Student: The binder covers a patch of strands and loops on the thiamine biosynthesis protein ThiS from Gammaproteobacteria, where nonpolar side chains lie among polar groups.

The target is: MNTKAAITTYFINGQAITIVSLTPNISIALLHYLTPEQQKQSFAVALNGDFVGKADYQKTIINQGDSIDILFPIQGG

The starting 71-residue minibinder is: SEEEENRRLELLLERVVRLAKANPNVPPKRRQMIRTLVERVKKEPFSEMSADEKEQIMIILSYLERKLKAQ

Co-folded model of the target and the binder:
């Protein structure tokens, strides 16, 4: 039986994203979705409604159908 | 001061919870986000969280308050 690289479809802010990776995680999702300028901003991440802190990005695995919310600060304090 | 920041976070979380209880049409994912934040703060108070984590939670709570008020 042949093993192929996994194709995972997940969602960021409602947009479907397809990635070919052996172990897709939050770090990979952010790298592919955010511009370099956005990556320098403060932002928060939730996976299926659960907050994911920065320290947990690499170890948080994305499964097929997962939903990620990326939230940026509201201007004006 | 850090104590004032923590109090602001606690008050904002309380406002978000109150707004969500008053609004019957909150999407399930948004309700889950609120519930898991409440559970997280019960396990680890803001006084024990890193500054980075509190900044991220402030962003989420501000977003939630805005969405709930627009409903």
């Amino acid at each position: 039986m042949n093993t192929k690289a996994a194709i995972t479809t997940y969602f960021i802010n409602g947009q479907a994203i397809t990635i070919v990776s052996l172990t897709p995680n939050i770090s990979i999702a952010l790298l592919h979705y955010l511009t370099p300028e956005q990556q320098k901003q403060s932002f928060a991440v939730a996976l299926n409604g659960d907050f994911v802190g920065k320290a947990d990005y690499q170890k948080t695995i994305i499964n097929q159908g997962d939903s990620i919310d990326i939230l940026f600060p509201i201007q004006g304090g | 001061s850090e104590e004032e920041e923590n109090r602001r976070l606690e008050l904002l979380l309380e406002r978000v919870v109150r707004l969500a209880k008053a609004n019957p049409n909150v999407p399930p994912k948004r309700r889950q986000m609120i519930r898991t934040l409440v559970e997280r703060v019960k396990k680890e108070p803001f006084s024990e969280m890193s500054a980075d984590e509190k900044e991220q939670i402030m962003i989420i709570l501000s977003y939630l308050e805005r969405k709930l008020k627009a409903q």

How do they meet?

Tutor: Binder helix 2 lies along the target's N48 to F51 loop, while helix 3 covers target S42 to A44, F51, K54 and L71 to I74. The complexes are computed models, and every binding outcome is a prediction drawn from them.

Student: Round one changes the binder's K to I at position 29 and Y to A at position 63. K29 touches target G49, hydrogen-bonds to S67 and pairs with D69; Y63 rests on target L71. What happens?

Tutor: Predicted affinity falls sharply, and no reliable binding pose emerges. Alanine may leave L71 uncovered, though this round cannot separate the replacements.

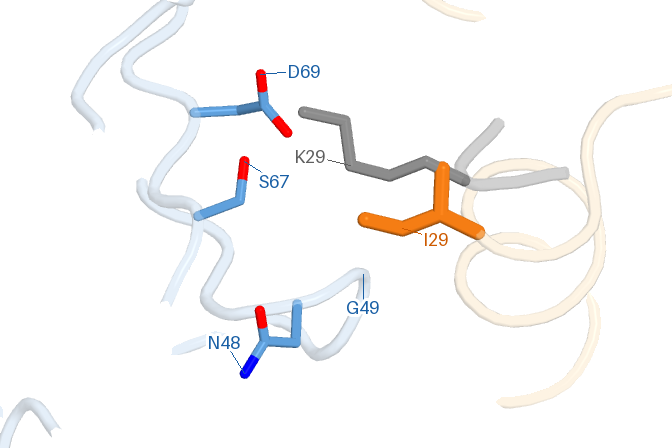
K to I at position 29 near target G49, S67 and D69, with the old side chain gray, the new orange and target residues blue. Only one of the repeated predictions is pictured each time, with dashes for its possible hydrogen bonds; the description keeps to bonds found in a majority of the models.

Student: Round two makes Q to T at position 56, I to Y at position 59 and S to V at position 62. Q56 hydrogen-bonds to target Y57 and the F43 and K54 backbone. I59 sits between target S42 to A44 and L71 to P73, and S62 grazes target I74.

Tutor: This scores far below the incumbent, our best design so far, and its placement is uncertain. Threonine may be too short for those bonds, or tyrosine too bulky.

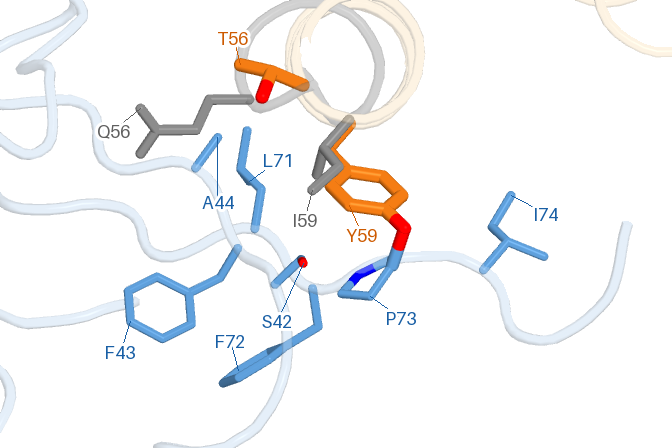
Q to T at position 56 and I to Y at position 59, beside target F43, A44 and L71.

Student: Round three tries L to M at position 37, E to L at position 55 and R to I at position 66. The originals contact target F51, S42 and I74, respectively.

Tutor: The modelled interaction gets much weaker, with no dependable pose. Leucine cannot supply glutamate's hydrogen bond to S42, which is one possible cause.

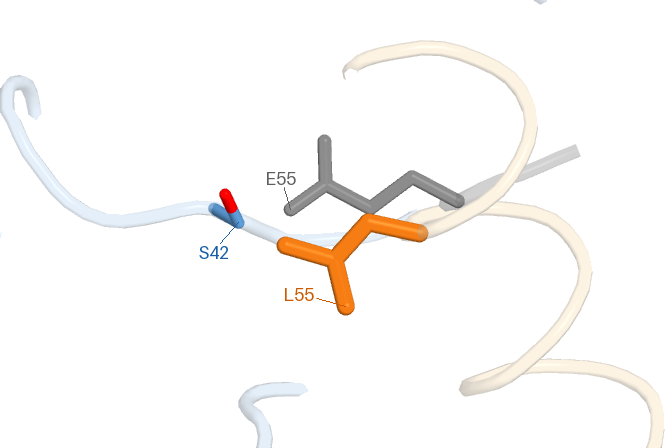
E to L at position 55, beside target S42.

Student: What about round four, with E to H at position 55 and I to F at position 59? Both originals touch target S42, and I59 reaches across to target P73.

Tutor: It is far inferior by the score and cannot be placed reliably. An aromatic ring may overfill isoleucine's site, but histidine could also contribute.

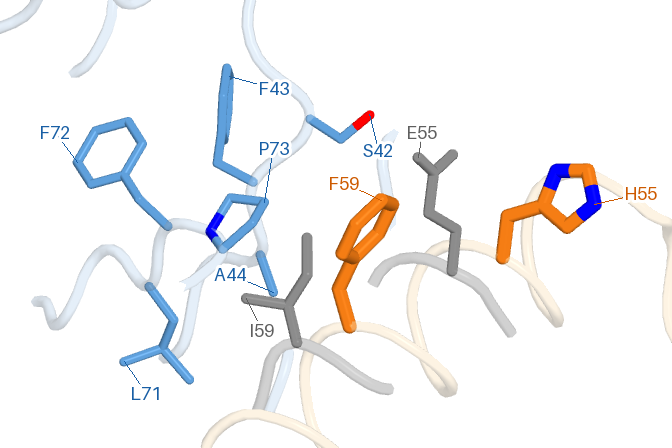
I to F at position 59 and E to H at position 55, near target S42, A44 and L71.

Student: Round five brings R to Y at position 40 and R to M at position 66. These arginines lie against target F51 and I74, respectively.

Tutor: Predicted affinity falls. Y40 still meets F51, but M66 has no lasting target contact, so losing I74 may be the cost.

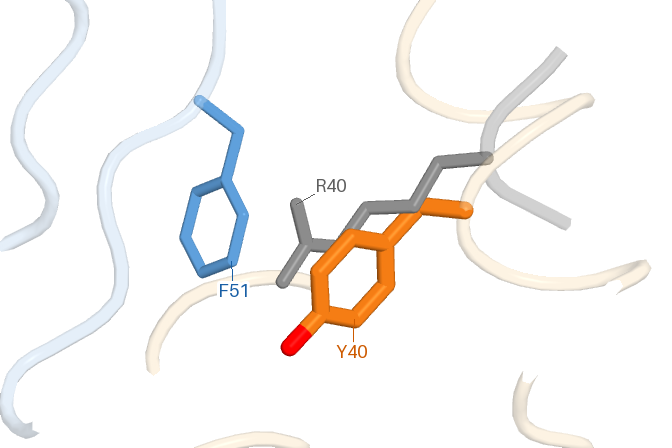
R to Y at position 40, beside target F51.

Student: Round six makes R to I at position 40 and S to F at position 62, where the originals lean on target F51 and brush target I74.

Tutor: The pair is predicted to weaken binding greatly, leaving the pose unresolved. Branched isoleucine may miss F51, or phenylalanine may crowd the interface's edge.

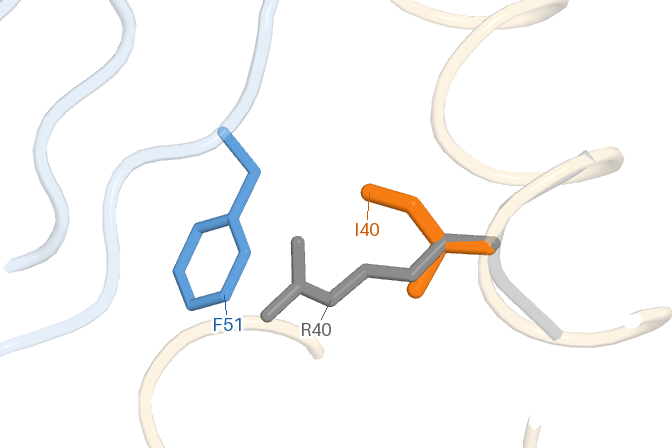
R to I at position 40 near target F51, with the variant laid onto the earlier design's pose.

Student: Round seven combines K to I at position 29 with A to S at position 51. K29 has its polar links to target S67 and D69; binder A51 has no steady partner.

Tutor: Predicted affinity rises, and both replacements enter the incumbent. I29 nestles against target N48 and G49, and binder Q32 gains packing on G49. Covering this loop may outweigh an exposed salt bridge. Since round one also contained I29, its loss probably came from removing Y63.

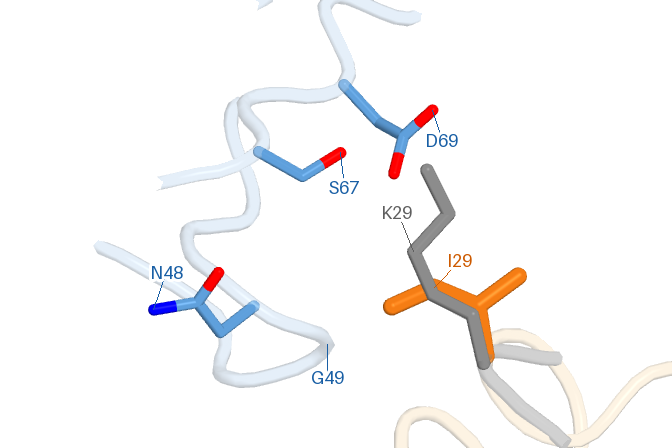
K to I at position 29, near target N48, G49, S67 and D69.

Student: Round eight makes L to I at position 37, I to V at position 60 and R to S at position 66. L37 touches target F51, I60 touches A44, F51 and L71, and R66 touches I74.

Tutor: It scores far below the new incumbent. I37 loses steady contact, V60 keeps only L71, and S66 hardly reaches I74. The combined thinning of packing is the likely reason.

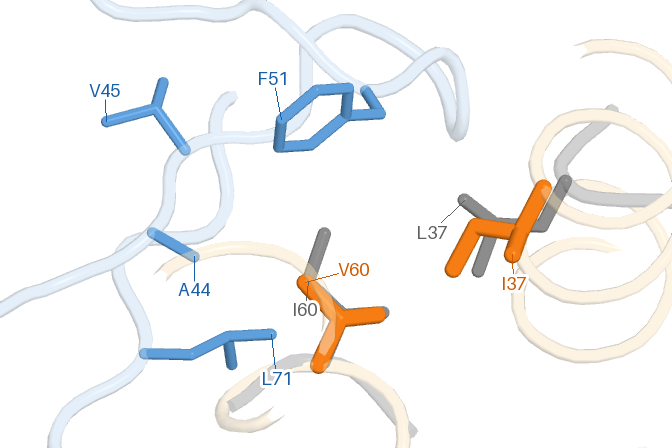
I to V at position 60 and L to I at position 37, near target A44, F51 and L71.

Student: Round nine has R to L at position 30 and R to K at position 40. Only R40 has a steady partner, target F51.

Tutor: The modelled interaction gets weaker. K40 retains F51 and L30 stays unengaged, so the contacts do not explain it.

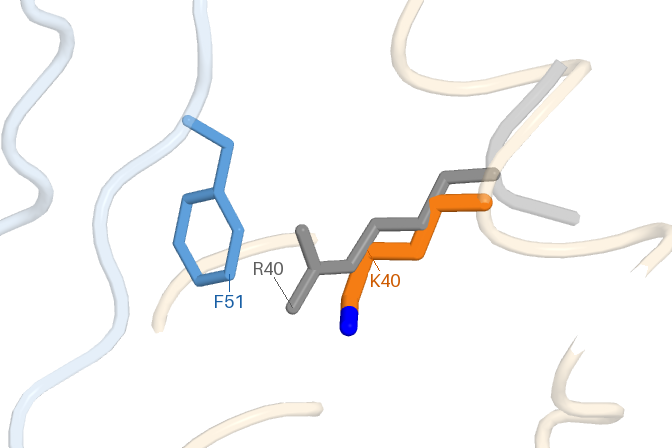
R to K at position 40, beside target F51.

Student: Round ten tries Q to N at position 32, Q to L at position 56 and S to V at position 62. Q32 touches target G49 and hydrogen-bonds to D50, Q56 bonds to target F43, K54 and Y57, and S62 skims target I74.

Tutor: Predicted affinity falls steeply, with no trustworthy pose. Leucine's side chain cannot hydrogen-bond, which plausibly matters, although its effect is not isolated.

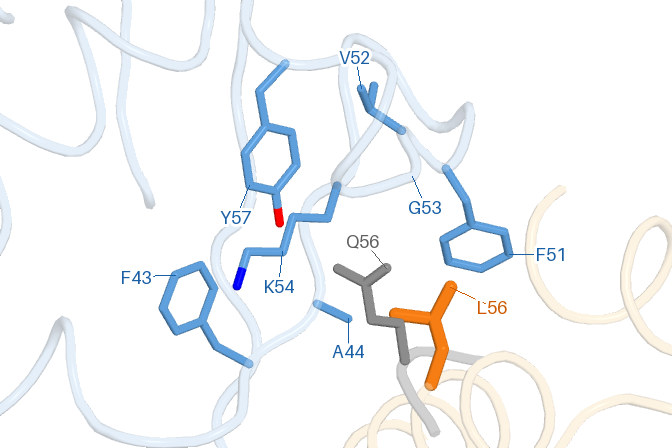
Q to L at position 56, near target F43, K54 and Y57.

Student: Round eleven shortens two side chains: E to D at position 55, which bonds to target S42, and Q to N at position 56, with the bonds just described.

Tutor: The result is far inferior by the score. Binder D55 loses steady contact, and N56 only grazes target F43 and A44. Binder R40, E53 and I57 leave target F51, though M33 gains it. Similar chemistry apparently cannot compensate for shorter reach.

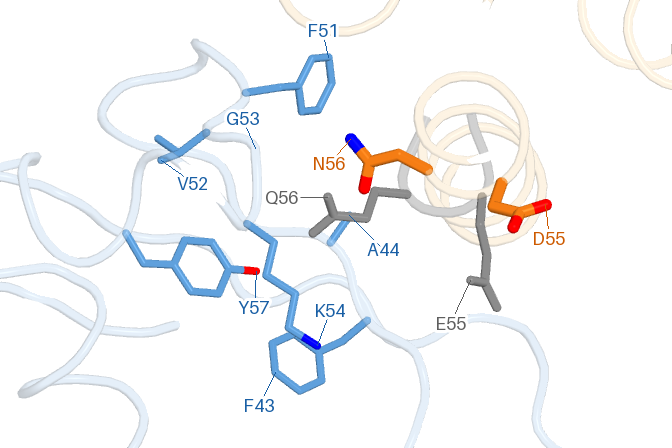
Q to N at position 56 and E to D at position 55, near target F43, A44, F51 and K54.

Student: Round twelve makes M to W at position 33 and Y to R at position 63. M33 lies against target G49 and D69, and Y63 against target L71.

Tutor: This is predicted to weaken binding severely, and no clear pose emerges. Tryptophan may crowd the loop, while charged arginine may cover L71 poorly.

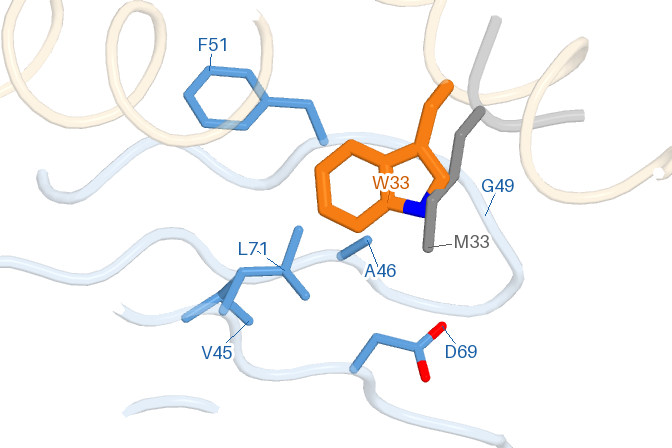
M to W at position 33, near target G49, D69 and L71.

Student: Round thirteen pairs R to P at position 40 with E to A at position 55. The originals contact target F51 and S42, respectively.

Tutor: It scores far below the incumbent, without a settled placement. Proline probably disturbs helix 2, and alanine cannot keep the S42 bond.

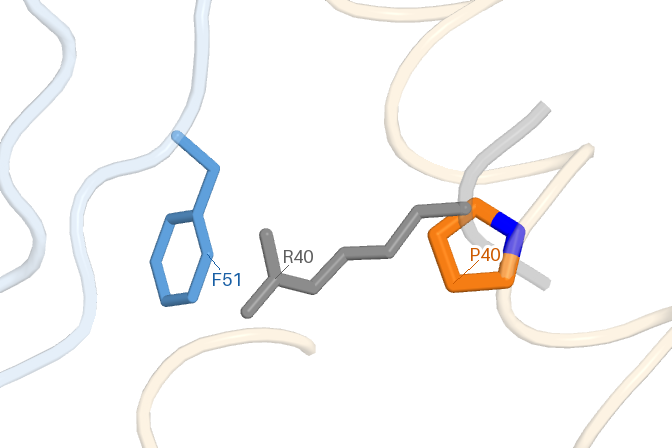
R to P at position 40, beside target F51.

Student: Round fourteen makes I to K at position 29 and I to V at position 59. I29 covers target N48 and G49; I59 spans target S42 to A44 and L71 to P73.

Tutor: The modelled interaction gets much weaker. K29 recovers its links to target S67 and D69 but loses N48, while V59 loses S42 and F43. Both packing losses may contribute.

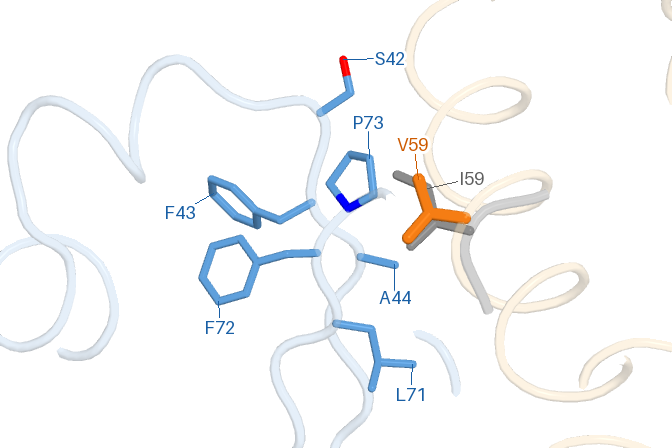
I to V at position 59, near target S42, F43, A44 and L71.

Student: Round fifteen brings E to G at position 14, N to L at position 23 and T to S at position 36. E14 in helix 1 and N23 in a loop lack steady target contacts. T36 touches target D50 and hydrogen-bonds to the G49 backbone.

Tutor: Predicted affinity rises, and all three join the incumbent. S36 keeps D50 but bonds to the target's F51 backbone instead. Binder R40 gains a salt bridge with target D56, while binder I60 loses A44 and F51. The new polar links may explain the gain, but no replacement is tested alone.

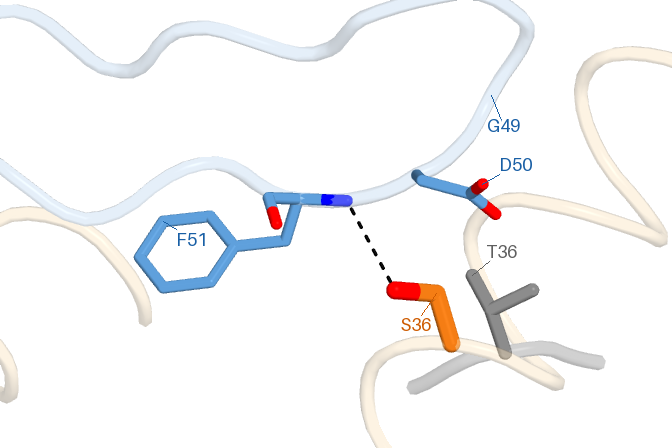
T to S at position 36, beside target G49, D50 and F51.

Student: Round sixteen tries E to L at position 53 and Q to E at position 56. Both originals touch target F51, and Q56 bonds to target F43, K54 and Y57.

Tutor: Predicted affinity falls sharply. Both retain F51, but of those bonds E56 keeps only K54. Binder I29 also loses target N48, and M33 shifts to target A44 and A46. Glutamate lacks glutamine's hydrogen-bond donor, a likely cause.

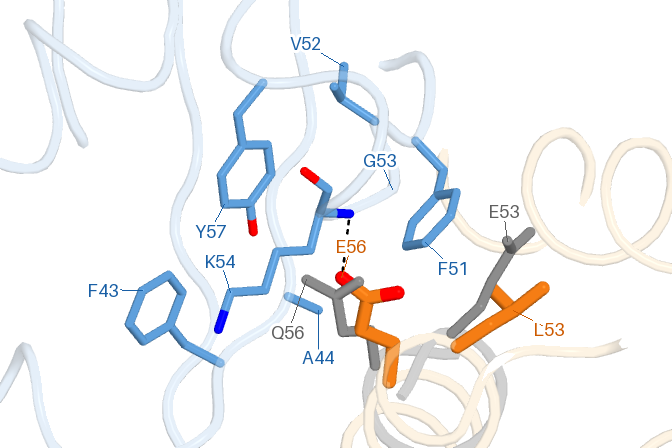
Q to E at position 56 and E to L at position 53, near target F43, F51, K54 and Y57.

Student: Which design is best overall?

Tutor: The round fifteen design, which also carries round seven's replacements. It scores far above the start, with a confidently predicted interface.

Its sequence is: SEEEENRRLELLLGRVVRLAKALPNVPPIRRQMIRSLVERVKKEPFSEMSSDEKEQIMIILSYLERKLKAQ

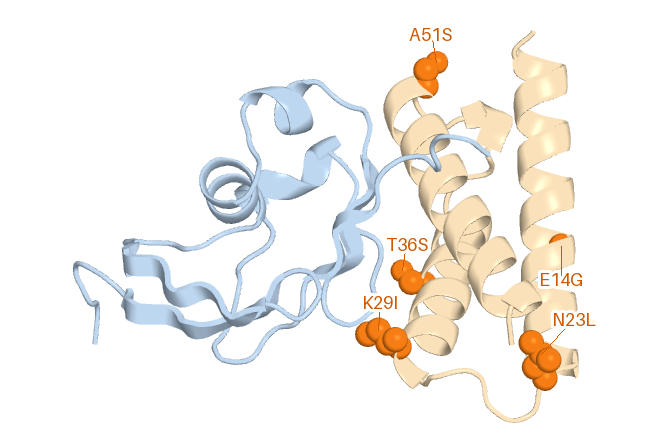
The final complex, with the target pale blue, the binder pale orange and side chains that differ from the start as orange spheres.

Student: What does this target want from a binder?

Tutor: Replacements came in groups, so individual preferences are inferences. On helix 3, the predictions favor Q56 for its reach and hydrogen-bond donor, E55 reaching target S42, and I59 for its nonpolar fit. They favor I60 and Y63 covering target L71, with R66 on target I74.

On helix 2, they favor I29, Q32 and M33 against the loop around target G49, a small hydroxyl at position 36, and L37 and R40 on target F51. They disfavor shortening the polar side chains at binder positions 55 and 56, aromatic bulk at 33 or 59, removing the ring at 63, and proline within helix 2.